User: A tryptophan lies along the helical site of this WXG100 family type VII secretion target from Catellatospora. How does a 63-residue minibinder meet it?

Target: MDMANTLDIPVAELRAALQQFRELEQEAEQVRNAVDGGVRGIGNSWYGQARTAYNAEIDNWLADYQRMVAQPMTQLTNWFQQMIVIMEDVEAQNS

Starting binder: MSLAAFDSTLRSKFSDLLDNMSVQMSIRSEIFDDDDDDDDDLYIRLRDLFERVAELMEKIASA

A model of the two together, with the target as the first chain:
């Protein structure tokens, strides 16, 4: 029992939120893998130019998803972690 | 470093992320004809997490 009610500092709640960010990052990767494997696989029953065009659309989507969703999600998680560390350092310095 | 600057940037990043995710999931559904409930679940959970973080930032700002 190392938490004191009188501090009113939500570090434990912030760290719980950070863990949820990490879990969502893993789930976002699962979405990517479902498209790369499962949705891409739909095109395997097609022929020639149609199959090639479908695979190109999948590749384009995967690139956009990485740039627009996955990378920003990781950057946000890292940004949030930095905020928590700063707040912990300020609290330790002023206690 | 300013707590207000962190809060403003964090809120902007969450908003952009939710918008971008919605766009990518719409493209998946419309172009690939792939209707996946897991996409909606991820969006909802990210939105709920944003709301929770916003509440925590309000508590910090008001302390």
């Amino acid at each position: 029992m190392d938490m004191a009610n009188t501090l009113d500092i939500p570090v434990a709640e912030l760290r719980a939120a950070l863990q949820q960010f990490r879990e969502l990052e893993q789930e976002a990767e699962q979405v990517r893998n479902a498209v790369d494997g499962g949705v891409r696989g739909i095109g395997n029953s097609w022929y020639g130019q149609a199959r090639t065009a479908y695979n190109a659309e999948i590749d384009n989507w995967l690139a956009d998803y990485q740039r627009m969703v996955a990378q920003p999600m990781t950057q946000l998680t890292n940004w949030f972690q930095q905020m928590i560390v700063i707040m912990e350092d300020v609290e330790a310095q002023n206690s | 470093m300013s707590l207000a600057a962190f809060d403003s940037t964090l809120r902007s990043k969450f908003s952009d992320l939710l918008d971008n995710m919605s766009v990518q999931m719409s493209i998946r559904s419309e172009i690939f004809d792939d209707d996946d409930d897991d996409d909606d679940d991820l969006y909802i959970r990210l939105r709920d997490l944003f709301e929770r973080v916003a509440e925590l930032m309000e508590k910090i700002a008001s302390a």

Expert: That tryptophan, W61, meets the binder's first helix, as does the target's W79. The second helix lies along the target's E13 to A28. All structures and binding outcomes here are computed, not measured. Each design is compared with the template, the best so far.

User: Do the binder changes F6→M, K13→M and F14→M together improve, impair or maintain binding?

Expert: They are predicted to improve it, and this design becomes the template. In the first helix, M6 keeps the target's M83 and I86 but leaves W79, M13 adds Q75 to L76 and W79, and M14 keeps L76 but loses F21. Flexible methionines may suit this greasy surface, though none can be credited alone.

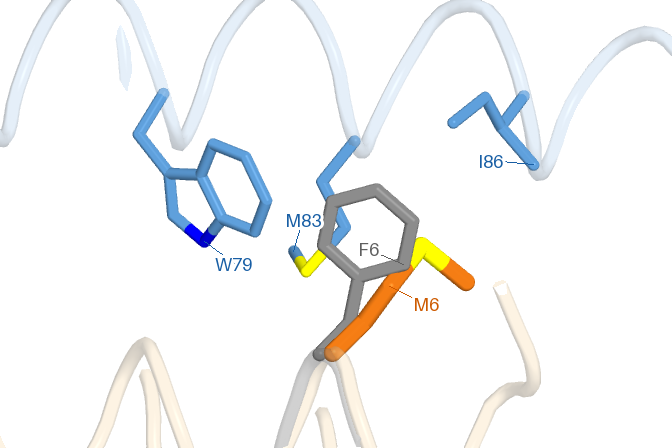
F6→M beside W79, M83 and I86, with the old side chain gray, the new one orange and target residues blue. The close-ups each come from a single predicted structure, whose polar contacts are dashed; the discussion ignores those that don't recur across predictions.

User: Does Q24→P outperform the template?

Expert: No, it is predicted to do far worse. Glutamine's side chain hydrogen-bonds to the target's W61. Proline keeps only the backbone bond and trades the target's D64 and V69 for M68. It probably also strains the first helix.

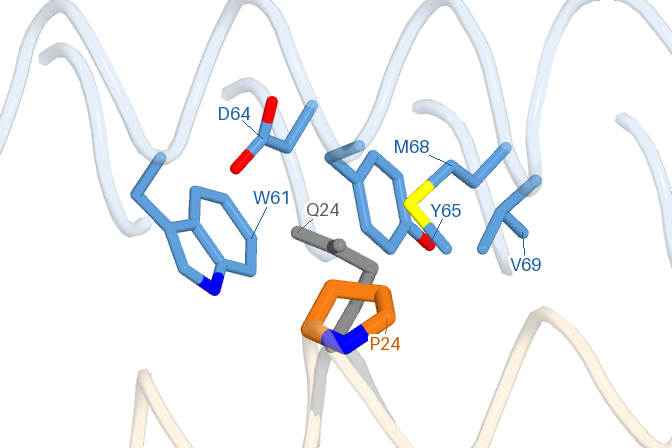
Q24→P with the target's W61, D64, Y65, M68 and V69.

User: F32→L would impair recognition. True?

Expert: Not true; predicted recognition stays steady, and the template stands. The ring rests on the target's V39, Y54, E57, I58 and W61, whereas leucine only grazes V39, Y54 and I58. The binder's I31 picks up E57, I58 and W61, perhaps compensating.

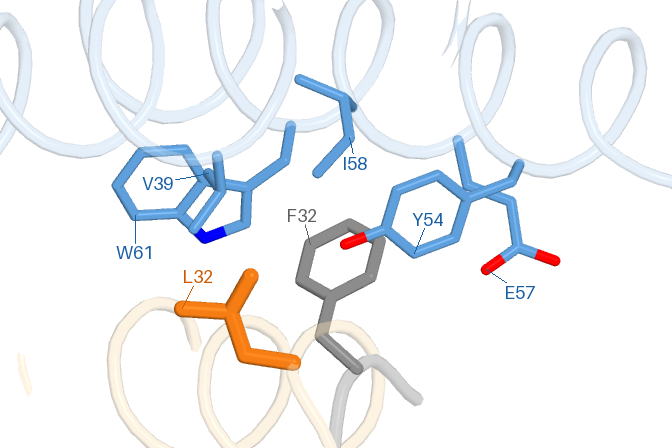
F32→L with the target's V39, Y54, E57, I58 and W61.

User: Does N20→W make a weaker binder?

Expert: Yes, far weaker in the prediction. Asparagine lies against the target's M68 and hydrogen-bonds to its backbone. With tryptophan, no reliable binding arrangement emerges, so a bulky ring may simply not fit.

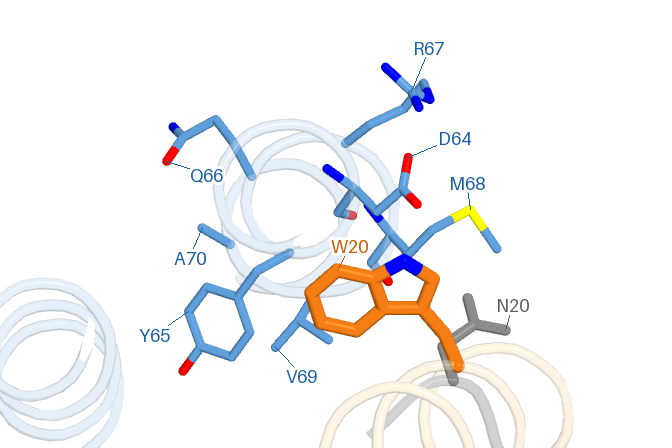
N20→W laid onto the template's pose, near the target's D64 to A70.

User: Is the binder worse after M13→F?

Expert: Yes, it is expected to bind worse. Methionine spans the target's Q75, L76 and W79, while phenylalanine touches P72 and L76. A rigid ring seems less able to follow this surface.

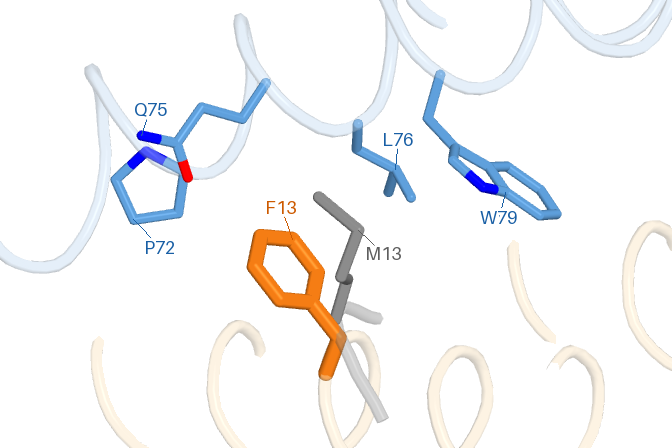
M13→F with the target's P72, Q75, L76 and W79.

User: What is the estimate for L10→K?

Expert: It is expected to maintain binding and is not kept. Leucine contacts the target's W79, F80 and M83, and lysine retains just W79. New contacts appear farther along the helix, but do not clearly explain why a charge is tolerated.

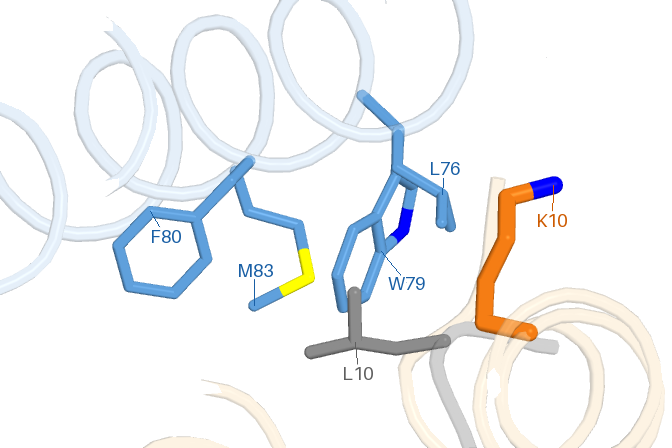
L10→K with the target's L76, W79, F80 and M83.

User: Does a design with M6→L, Q24→H and A63→M beat the template?

Expert: No, its predicted binding is much worse. L6 swaps the target's I86 for W79, and the terminal M63 newly reaches the target's L7, D8 and I9. Like proline, H24 loses the side-chain hydrogen bond to W61. That shared loss is suggestive, but the changes cannot be separated.

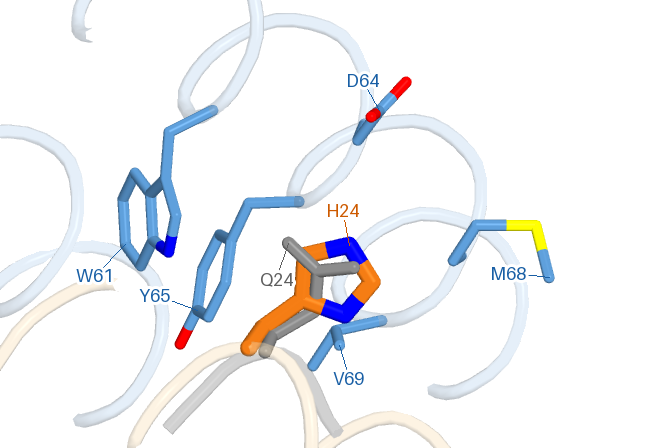
Q24→H with the target's W61, D64, Y65, M68 and V69.

User: Is it true that M57→V impairs recognition?

Expert: True, as modelled. From the second helix, methionine reaches the target's M83 and M87. Valine touches only M83, probably being too short to cover both.

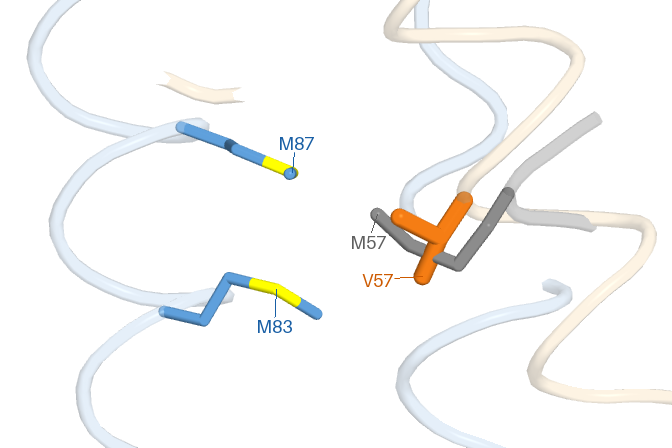
M57→V with the target's M83 and M87.

User: Would M6→E weaken binding?

Expert: Yes, weaker binding is predicted. Glutamate keeps the target's M83 but loses I86, and its charge is presumably a poor match for these nonpolar neighbors.

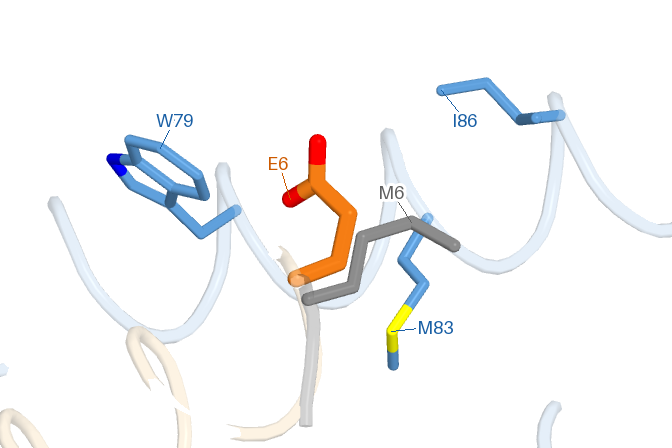
M6→E with the target's W79, M83 and I86.

User: Is the binder worse with R28→L, F32→L and K59→E?

Expert: Yes, it is computed to bind worse, and it shifts on the target. L28 keeps arginine's partners, V35 and W61, while L32 holds only V39. E59 loses lysine's salt bridge to the target's E13. Since F32→L alone is neutral, the other changes or the combination probably account for the drop.

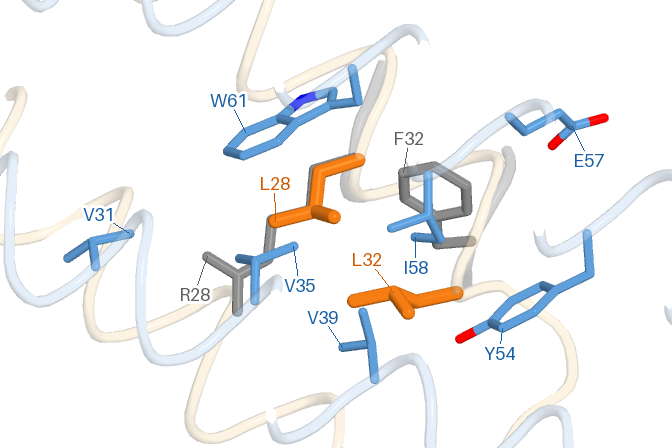
F32→L and R28→L with target residues including V35, V39, Y54 and W61.

User: Does L49→A improve, impair or maintain binding?

Expert: It is predicted to improve binding and joins the template. Leucine meets the target's A17, Q20, F21 and L24, and alanine only Q20 and F21. Elsewhere, the binder's L3 gains M87, its L10 gains L76, and its M6 forms a backbone hydrogen bond with W79. A smaller side chain may let the helices settle better.

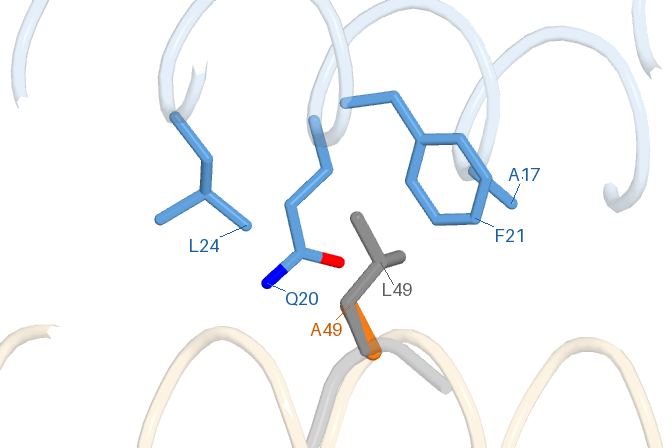
L49→A with the target's A17, Q20, F21 and L24.

User: Does V53→F outperform this template?

Expert: No, it falls far behind in the prediction. Valine sits against the target's F21 and F80. Phenylalanine trades F21 for the target's L14, and the new M6 hydrogen bond disappears. The ring may wedge the surfaces apart.

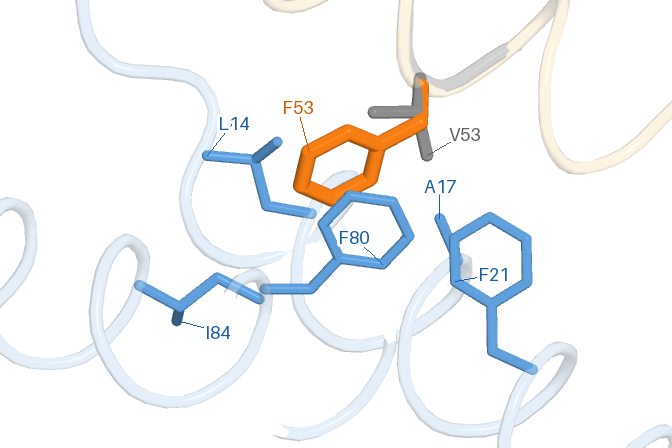
V53→F with target residues including L14, F21 and F80.

User: N20→F would impair recognition. True?

Expert: True, predicted recognition suffers greatly. As with tryptophan, no dependable placement is found. Phenylalanine cannot copy asparagine's hydrogen bond to the target's M68 backbone, and both rings may be too large.

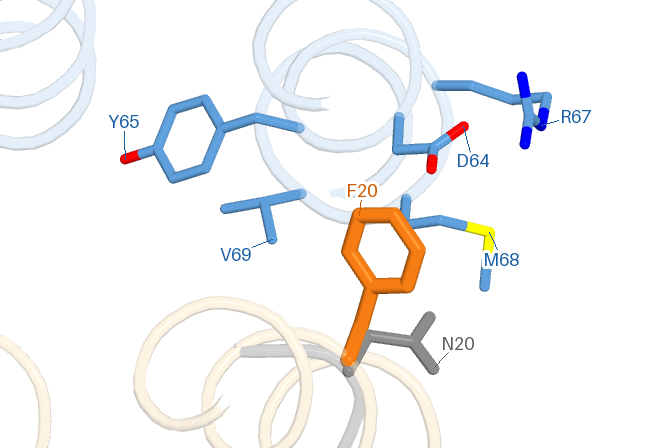
N20→F laid onto the template's pose, near the target's D64, Y65, R67, M68 and V69.

User: Does reverting with M14→F give a weaker binder?

Expert: Yes, a much weaker one is expected. Both side chains touch the target's L76, so the direct contact explains little. However, the binder's L3 loses M87, its L10 loses F80, and its M6 loses the bond to W79. The ring may unseat this end of the helix.

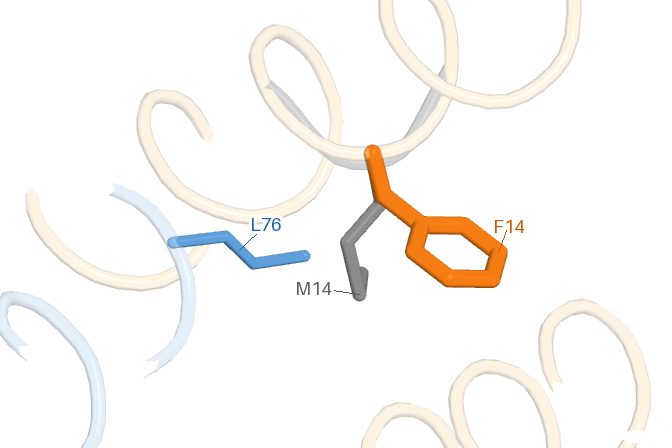
M14→F with the target's L76.

User: Is the binder worse after L42→F?

Expert: No, it is predicted to bind better, and this becomes the template. In the second helix, leucine touches the target's E27 and A28. Phenylalanine adds the target's L24 and V31, apparently filling spare room with its broad nonpolar face.

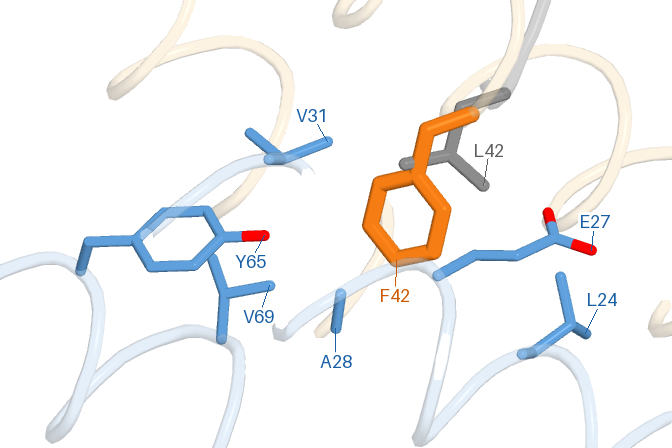
L42→F with target residues including L24, E27, A28 and V31.

User: What is the estimate for M1→E, F32→W and L56→F together?

Expert: They are expected to impair binding severely. E1 gives up methionine's contact with the target's W79. F56 keeps the target's L14 but loses E13. W32 loses E57 yet gains V35 and a hydrogen bond to Y54. No single change can be blamed.

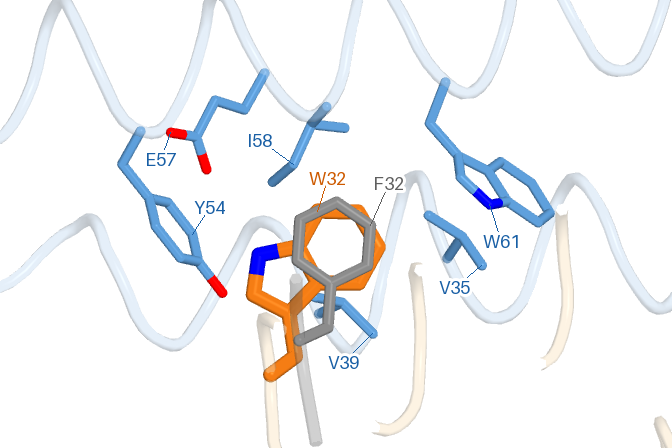
F32→W with the target's V35, V39, Y54, E57, I58 and W61.

User: Which design is best overall?

Expert: The one carrying F6→M, K13→M, F14→M, L49→A and L42→F. It is predicted to bind far better than the start, with a confidently modelled interface.

Final binder: MSLAAMDSTLRSMMSDLLDNMSVQMSIRSEIFDDDDDDDDDFYIRLRDAFERVAELMEKIASA

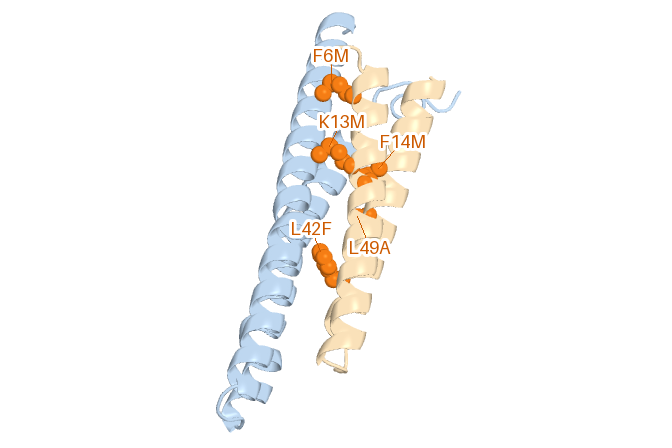
The whole final complex, target pale blue and binder pale orange, with changed side chains as orange spheres.

User: What does this target want from a binder?

Expert: The predictions favor flexible nonpolar side chains along the target's L76, W79, M83, I86 and M87, supplied by methionines at binder positions 6, 13, 14 and 57. They also favor polar anchors, with the binder's N20 bonding to the M68 backbone and its Q24 against W61. On the second helix, they prefer small residues at 49 and 53, facing the target's F21, and phenylalanine at 42, over the target's L24 to V31.

Binder positions 10 and 32 look more forgiving, accepting lysine and leucine respectively. The predictions argue against aromatic rings at 13, 14, 20 and 53, proline at 24, glutamate at 6, and a short side chain at 57.